The target is the bacterial copper chaperone PCu(A)C.

Target sequence: MKRRWMMVLLAAALTGAAAQATAEQAPMGVSLERPWARASIGTSRPAAAYLTIINRGLEPARLVDITTPLAGRAEVHLTVKTDNVMRMEQVERLDVPPGGRVVFEPGGLHIMLLDLRQPLTKGGTLPLTLRFSGGGSIDASVPVFGPGARGPDR

Starting binder sequence: MKSFEVELKITDDDIAILAKLKAKIGSKDEVLEAFINALTEQTDLSDGTIILIYDHFDEFLDNVEEQ

Backbone model:
């Protein structure tokens, strides 16, 4: 019972720190909260990931790139609805103001994962690297939920 | 900056497909997967459209229950 859990605990503690985007690798004062992803339907269709970027620092943080070994491309997109028309715009540079936060959520900002090299499956994890101007980066291990999920809680 | 316009329009025929799937399948995730598969067999869906369907799927299910 506890012996296997203790061995997993030691490994999980190390992976848990990585999954929380260890602050030592991040731009000063920048962290992630509530990362989650939707499972894909195969590899020919996109997947989506969501999170909150928090900047407790005194300088703006600018997200300039996202990569993952599981997809050929990862892009930030914003959905905007006007009347019955939805527009989706790629955001190439995303600024997080000092003391501010930026929320990715269904119907708003999302990380679109394209050209998947393997399916994202419910219960798995999605490794992401978020890169900021000035050279800082955050590595995250993003939990994958069902394609119909609206967050880790639902 | 790349931008594109996507109109997400679910027809009465699409709602009928969704109603049949919902009646046969007990899991929201499985119904969504089956719905996307059924739609893409008839029409190529863009990546953006697929994400919009994901984001609004609860709304589509509510429409089936009101029909």
């Amino acid at each position: 019972m506890k012996r296997r859990w203790m061995m997993v605990l030691l490994a999980a503690a190390l992976t848990g720190a990585a999954a929380q985007a260890t602050a030592e690798q991040a731009p000063m004062g920048v962290s992630l909260e509530r990362p989650w992803a939707r499972a894909s339907i195969g590899t020919s269709r996109p997947a989506a990931a969501y999170l909150t970027i928090i900047n407790r620092g005194l300088e703006p943080a600018r997200l300039v790139d996202i990569t993952t070994p599981l997809a050929g491309r990862a892009e930030v997109h914003l959905t905007v609805k006007t009347d019955n028309v939805m527009r989706m715009e790629q955001v190439e540079r995303l600024d997080v103001p000092p003391g501010g936060r930026v929320v990715f959520e269904p119907g708003g900002l999302h990380i679109m994962l394209l050209d998947l090299r393997q399916p994202l499956t419910k219960g798995g994890t999605l490794p992401l690297t978020l890169r900021f101007s000035g050279g800082g980066s955050i590595d995250a291990s993003v939990p994958v939920f069902g394609p119909g999920a609206r967050g880790p809680d639902r | 900056m790349k931008s594109f316009e996507v109109e997400l329009k679910i027809t009465d025929d699409d709602i009928a497909i969704l109603a049949k799937l919902k009646a046969k399948i007990g899991s929201k995730d499985e119904v969504l997967e089956a719905f996307i598969n059924a739609l893409t067999e008839q029409t190529d869906l863009s990546d953006g459209t697929i994400i919009l369907i994901y984001d609004h799927f609860d709304e589509f299910l509510d429409n089936v229950e009101e029909q």

All structures and effects on binding described here are computed predictions, not laboratory measurements.

Problem: Does the binder gain or lose predicted affinity with threonine in place of its Phe4?

Solution: Neither; predicted affinity is about the same. Packing against target His77 and Met88 is lost, but the backbone hydrogen bond to Met88 survives, suggesting that the ring is dispensable in this arrangement. The starting design is kept.

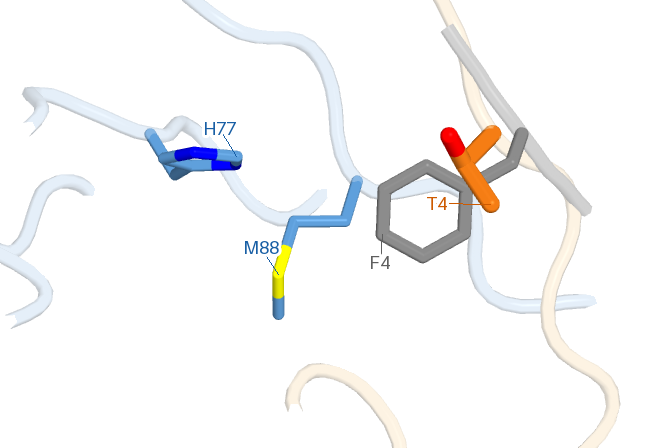
Threonine (orange) in place of binder Phe4 (gray), with target His77 and Met88 (blue). Here and below, any dashes link polar atoms that lie close in one sampled model; the text goes by what most predictions agree on, which may be fewer bonds.

Problem: Does tyrosine in place of binder Leu8 impair predicted binding?

Solution: No, predicted binding improves greatly, making this the best design so far. Leucine had no stable contact, whereas tyrosine rests against target Met86 and pairs with its backbone. Binder Val6 switches its backbone hydrogen bond from target Met86 to Met88, binder Glu7 gains a salt bridge to target Arg87, and the binder's N-terminal tip loosens. This shift in strand pairing probably underlies the gain.

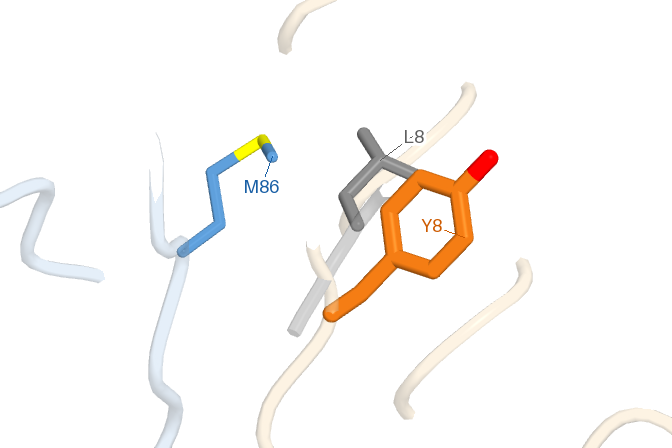
Tyrosine in place of binder Leu8, with target Met86.

Problem: With tyrosine in place of Phe4, glutamine in place of Ile36, valine in place of Ile51 and methionine in place of Tyr54, is the binder predicted to be stronger than the best design so far?

Solution: No, it is predicted to be far weaker, with no reliable placement on the target. Binder Ile51 had nestled among target Pro46, Met88, His110 and Met112, and binder Tyr54 against target Arg38 and Ile41. Smaller side chains may fill these sites poorly, though no substitution can be singled out.

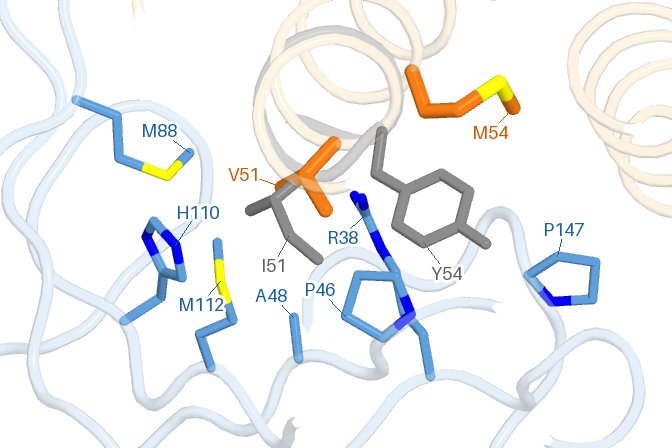
Valine and methionine in place of binder Ile51 and Tyr54, with target Arg38, Pro46, Met88 and His110.

Problem: Now that the binder carries Tyr8, does it gain or lose predicted affinity with threonine in place of Phe4?

Solution: It loses predicted affinity. The ring now lies against target Val80, Arg87, Met88 and Glu89, while threonine only grazes Met88 and Glu89. The shifted strand seems to have given the ring a more useful role.

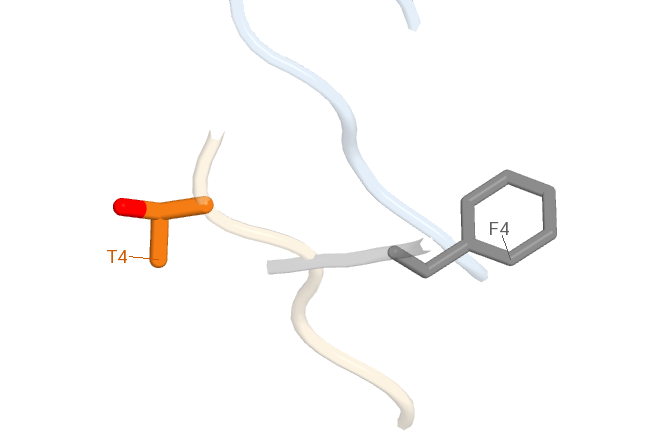
Threonine in place of binder Phe4, with the old binder laid onto the new pose.

Problem: Do threonine in place of Ser3, serine in place of Glu5, phenylalanine in place of Val6 and glutamine in place of Leu52 impair the design's predicted binding?

Solution: Yes, predicted binding is impaired. The strand slips: binder Ser5 takes over backbone pairing with target Met86, and the salt bridge to target Arg87 breaks. Binder Gln52 also reaches only target Met86, where leucine covered Thr79 and Met88 as well. Either loss could contribute.

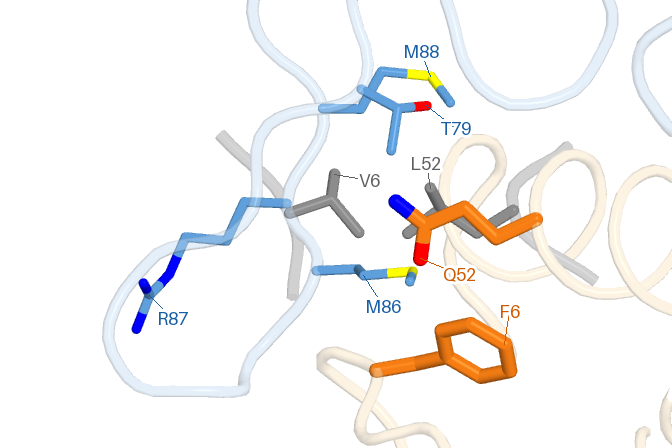
Glutamine and phenylalanine in place of binder Leu52 and Val6, with target Thr79, Met86, Arg87 and Met88.

Problem: Is the binder predicted to be stronger with threonine in place of Phe4, isoleucine in place of Glu33, glutamate in place of Asp55 and tyrosine in place of His56?

Solution: Yes, it is predicted to be stronger, and all four substitutions are carried forward. The longer binder Glu55 trades a salt bridge with target Arg38 for hydrogen bonds to target Thr79 and His110. Binder Tyr56 adds packing against target Thr79 and Lys81, and binder Ile33 against target Pro147. Together these probably outweigh the threonine, which was unfavorable alone.

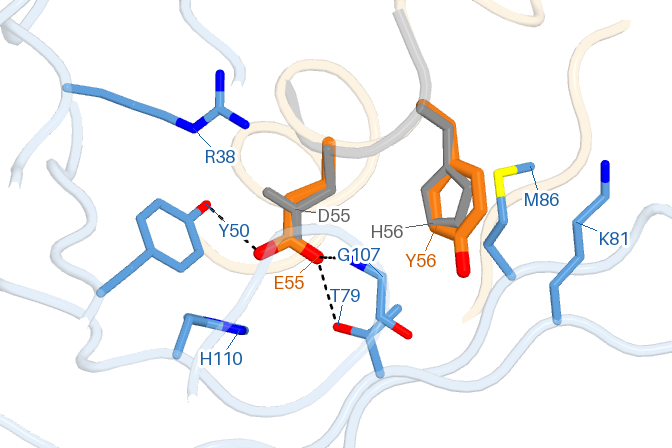
Glutamate and tyrosine in place of binder Asp55 and His56, with target Arg38, Tyr50, Thr79, Lys81 and His110.

Problem: Does the design gain or lose predicted affinity with glutamate in place of Lys9?

Solution: Neither; predicted affinity is essentially unchanged, so binder Lys9 stays. Both side chains lie against target Asn84 and Val85. These neighbors are uncharged, which may explain why reversing the charge matters so little.

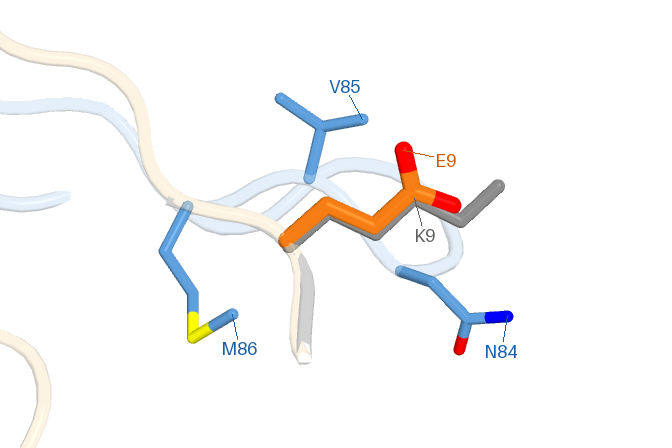
Glutamate in place of binder Lys9, with target Asn84, Val85 and Met86.

Problem: Do serine in place of Leu32, phenylalanine in place of Asn37, tyrosine in place of Asp58 and asparagine in place of Glu59 impair the design's predicted binding?

Solution: Yes, predicted binding is severely impaired, and no dependable complex emerges. The original residues respectively covered target Pro147, hydrogen-bonded to target Arg45, and formed salt bridges with target Arg150 and Lys81. The replacements remove both acidic charges and seem poorly suited to the other roles.

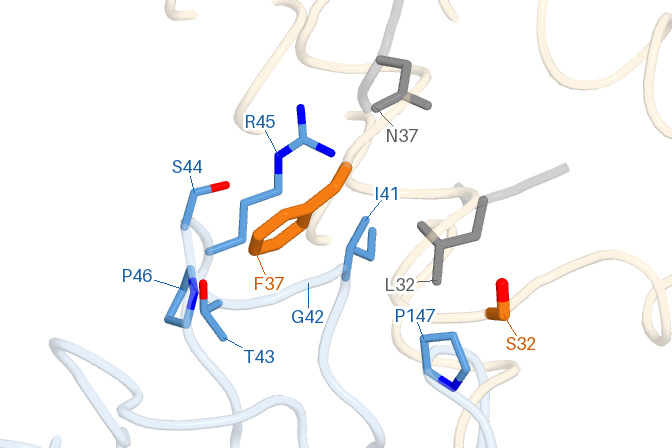
Phenylalanine and serine in place of binder Asn37 and Leu32, laid onto the earlier pose, with target Ile41, Arg45 and Pro147.

Problem: With lysine in place of Asp47, is the binder predicted to be stronger than the best design so far?

Solution: No, it is predicted to be equivalent, and binder Asp47 stays. Lysine keeps the contacts with target Pro46 and Leu114 and adds a hydrogen bond to the backbone of target Ser44, while binder Glu55 loses packing against target Tyr50. Charge appears unimportant at binder position 47.

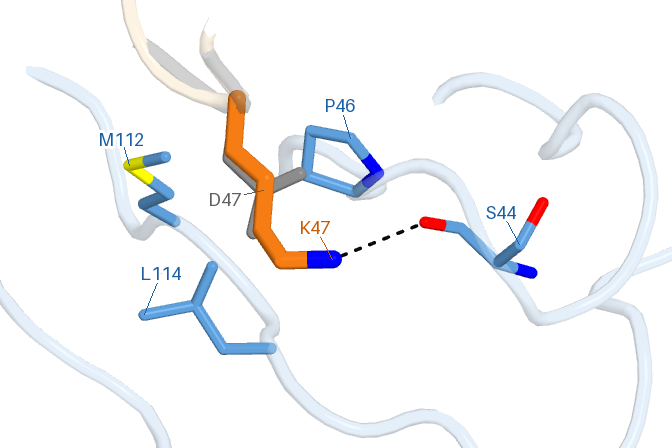
Lysine in place of binder Asp47, with target Ser44, Pro46, Met112 and Leu114.

Problem: Does the design gain or lose predicted affinity with phenylalanine in place of Leu32?

Solution: It loses predicted affinity. The ring reaches beyond target Pro147 to Ile41 and Gly148, but binder Tyr54 leaves target Ile41, and binder Glu55 loses hydrogen bonds to target His110 and Arg150. Extra bulk on the binder's second helix may unsettle its third.

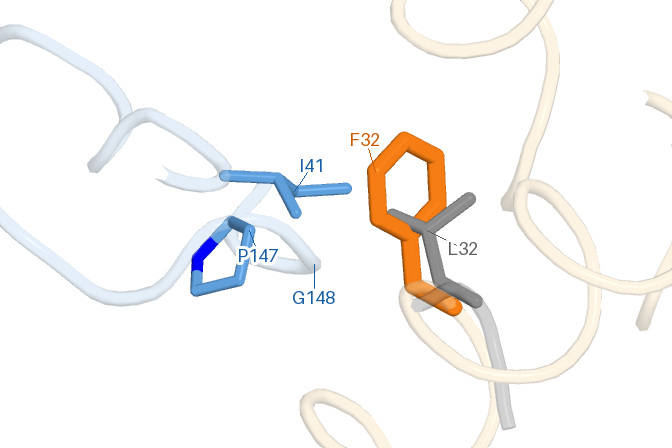
Phenylalanine in place of binder Leu32, with target Ile41, Pro147 and Gly148.

Problem: Do glutamate in place of Asp29, tryptophan in place of Ile36, leucine in place of Tyr54 and arginine in place of Glu55 impair the design's predicted binding?

Solution: Yes, predicted binding falls sharply, leaving the binder's position uncertain. Binder Glu55 had hydrogen-bonded to target Tyr50, Thr79 and His110. Arginine is longer and positive, so it probably cannot reproduce that network, while tryptophan may crowd target Ile41 and Arg45. Their separate effects are unknown.

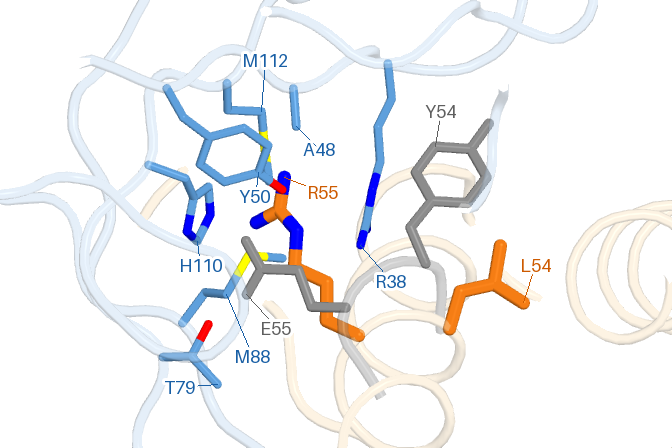
Arginine and leucine in place of binder Glu55 and Tyr54, with target Arg38, Tyr50, Thr79 and His110.

Problem: Is the binder predicted to be stronger with aspartate in place of Glu7, isoleucine in place of both Lys28 and Leu32, and alanine in place of Leu52?

Solution: No, it is predicted to be much weaker. The shorter binder Asp7 loses the salt bridge to target Arg87, and the strand slides back to its starting register. Binder Ala52 only brushes target Met86 and Met88, and binder Ile28 lacks lysine's hydrogen bond to target Gly148. Any of these may share the blame.

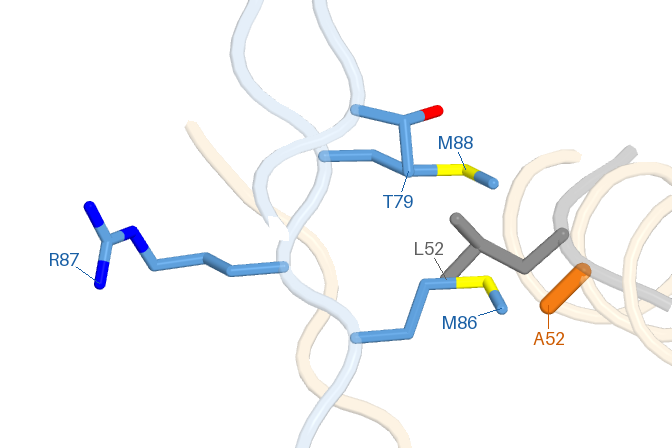
Alanine in place of binder Leu52, with target Thr79, Met86, Arg87 and Met88.

Problem: Does the design gain or lose predicted affinity with glutamine in place of Glu5, phenylalanine in place of Leu32, leucine in place of Ile33 and alanine in place of Leu52?

Solution: It suffers a large loss of predicted affinity. Binder Ala52 no longer covers target Thr79 or Met88, and hydrogen bonds vanish between binder Asn37 and target Arg45 and between binder Glu55 and target Thr79. The phenylalanine was already unfavorable alone, and alanine's thinner packing plausibly adds to that cost.

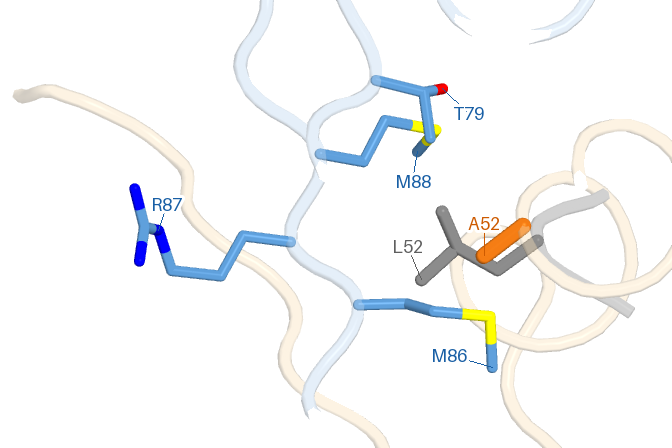
Alanine in place of binder Leu52, shown with target Thr79, Met86, Arg87 and Met88.

Problem: Do glutamate in place of Lys28, phenylalanine in place of Glu55, tryptophan in place of Tyr56 and asparagine in place of Asp58 impair the design's predicted binding?

Solution: Yes, predicted binding is greatly impaired. Binder Phe55 sits against target Tyr50, Thr79 and His110 without glutamate's hydrogen bonds, perhaps leaving their polar groups unsatisfied. Binder Asn58 gives up the salt bridge to target Arg150, although binder Glu28 supplies a new one.

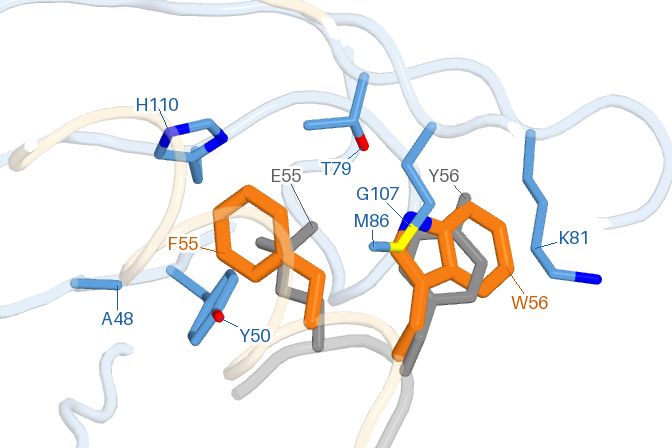
Phenylalanine and tryptophan in place of binder Glu55 and Tyr56, with target Tyr50, Thr79, Lys81, Met86 and His110.

Problem: Is the binder predicted to be stronger with aspartate in place of Glu5, alanine in place of Val6, glutamate in place of Lys9 and aspartate in place of Thr40?

Solution: Yes, it is predicted to be stronger and becomes the best design so far. Binder Asp40 turns a hydrogen bond with target Arg45 into a salt bridge. Binder Asp5 meets target Glu89 and hydrogen-bonds to the backbone of target Gln90, while binder Thr4 gains hydrogen bonds to target Glu75 and His77. Binder positions 6 and 9 keep their contacts, so the new polar interactions are the likelier explanation, though none is tested alone.

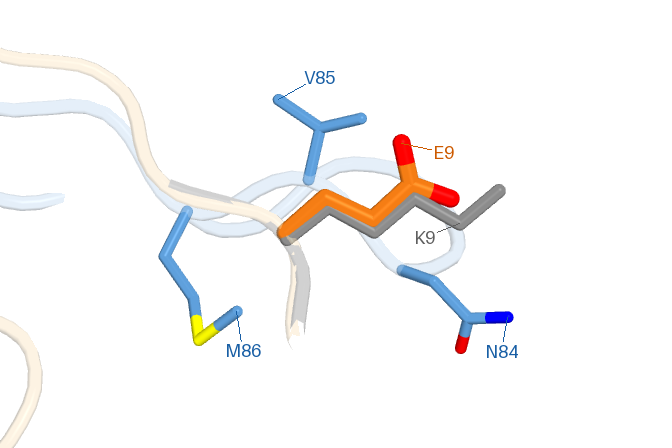
Glutamate in place of binder Lys9, shown with target Asn84, Val85 and Met86.

Problem: Does the design gain or lose predicted affinity with leucine in place of Asp5, asparagine in place of Glu9, lysine in place of Leu52 and phenylalanine in place of Glu59?

Solution: Predicted affinity drops steeply, and no convincing bound arrangement is found. Binder Lys52 would bring a positive charge against target Met86, Arg87 and Met88, and binder Phe59 cannot keep the salt bridge to target Lys81. Both are plausible contributors.

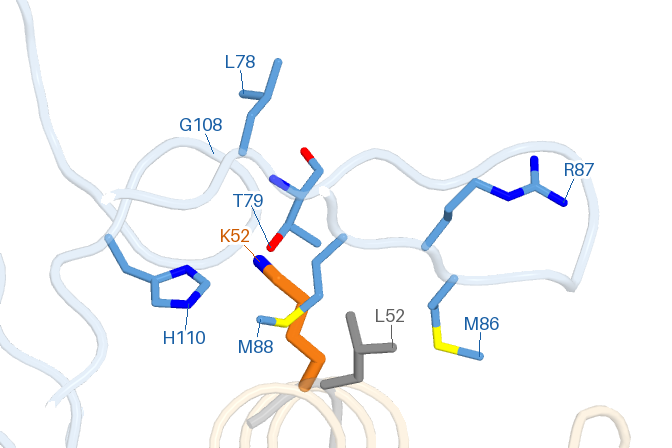
Lysine in place of binder Leu52, laid onto the earlier pose, with target Thr79, Met86, Arg87 and Met88.

Problem: Do lysine in place of Ile10, alanine in place of Leu32, leucine in place of Ile50 and threonine in place of Tyr54 impair the design's predicted binding?

Solution: Yes, predicted binding is far poorer. Binder Thr54 hydrogen-bonds to target Arg38 but lacks the ring's packing against target Arg38 and Ile41, and binder Lys28 loses its hydrogen bond to target Gly148. Most other contacts persist and some are added, so they only partly explain a loss this large.

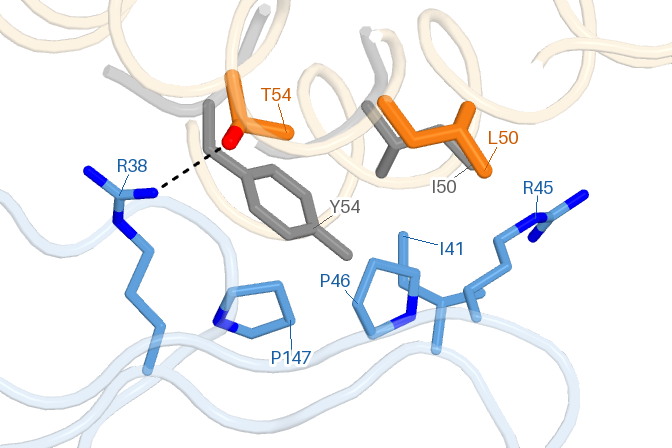
Threonine and leucine in place of binder Tyr54 and Ile50, with target Arg38, Ile41, Arg45 and Pro46.

Problem: Is the binder predicted to be stronger with tyrosine in place of Thr4, aspartate in place of Leu32, tryptophan in place of Leu52 and histidine in place of Glu55?

Solution: No, it is predicted to be far weaker and cannot be placed reliably. Aspartate would set a charge against the target's nonpolar Pro147, and tryptophan may be too bulky beside target Met86 and Met88. The hydrogen bonds of binder Thr4 and Glu55 are probably disrupted too.

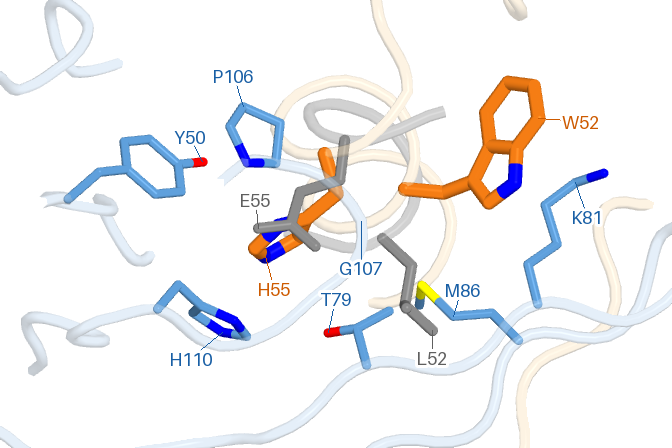
Histidine and tryptophan in place of binder Glu55 and Leu52, laid onto the earlier pose, with target Tyr50, Thr79, Met86 and His110.

Problem: Does the design gain or lose predicted affinity with phenylalanine in place of Asp5, methionine in place of Ile51, leucine in place of Tyr56 and asparagine in place of Phe60?

Solution: It loses a great deal of predicted affinity. Binder Leu56 and Asn60 largely abandon target Met86, and binder Met51 loses target Met88 and His110. Binder Phe5 moves onto target His77, Met88 and Met112, apparently displacing binder Thr4, whose hydrogen bonds disappear. The new packing seems insufficient to offset these losses.

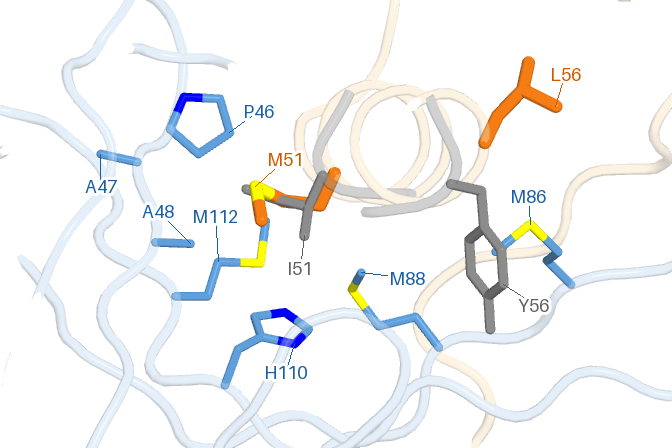
Methionine and leucine in place of binder Ile51 and Tyr56, with target Pro46, Met86, Met88 and His110.

The best design overall differs from the start by Thr4, Asp5, Ala6, Tyr8, Glu9, Ile33, Asp40, Glu55 and Tyr56. It is predicted to bind far better, with a confidently modelled interface.

Final binder sequence: MKSTDAEYEITDDDIAILAKLKAKIGSKDEVLIAFINALDEQTDLSDGTIILIYEYFDEFLDNVEEQ

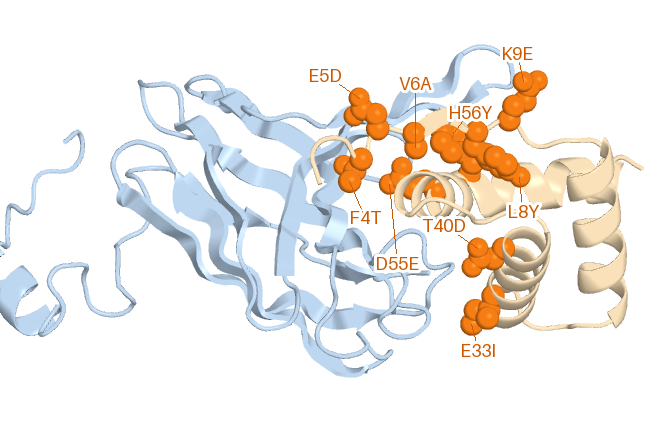
The final complex, with the target pale blue, the binder pale orange and side chains that differ from the start as orange spheres.

The predictions favor a binder strand whose positions 6 and 8 pair with the backbone of target Met88 and Met86. Binder Tyr8, the only substitution shown to help by itself, appears to set this register, with binder Glu7 reaching target Arg87. Just before the strand, the small polar Thr4 and Asp5 supply hydrogen bonds.

On the binder's helices, they favor medium-sized hydrophobic residues: Leu32, Ile33 and Ile36 over the target's Ile41 and Pro147 patch, and binder Ile50, Ile51 and Leu52 across target Pro46, Met86 and Met88. Aromatic rings complete the packing, with binder Tyr54 against target Arg38 and Ile41, and binder Tyr56 and Phe60 against target Met86. Binder Glu55 suits the polar site formed by target Tyr50, Thr79 and His110, while acids at binder positions 40, 58 and 59 complement target Arg45, Arg150 and Lys81. Binder positions 9 and 47 tolerate either charge.

The predictions argue against phenylalanine at binder position 32. Less certainly, because the substitutions come in groups, they also disfavor shifting the strand, replacing the interface rings on the third helix, removing the salt-bridging acids, putting a positive or aromatic residue at binder position 55, or exchanging binder Leu52 for something tiny, polar or much larger.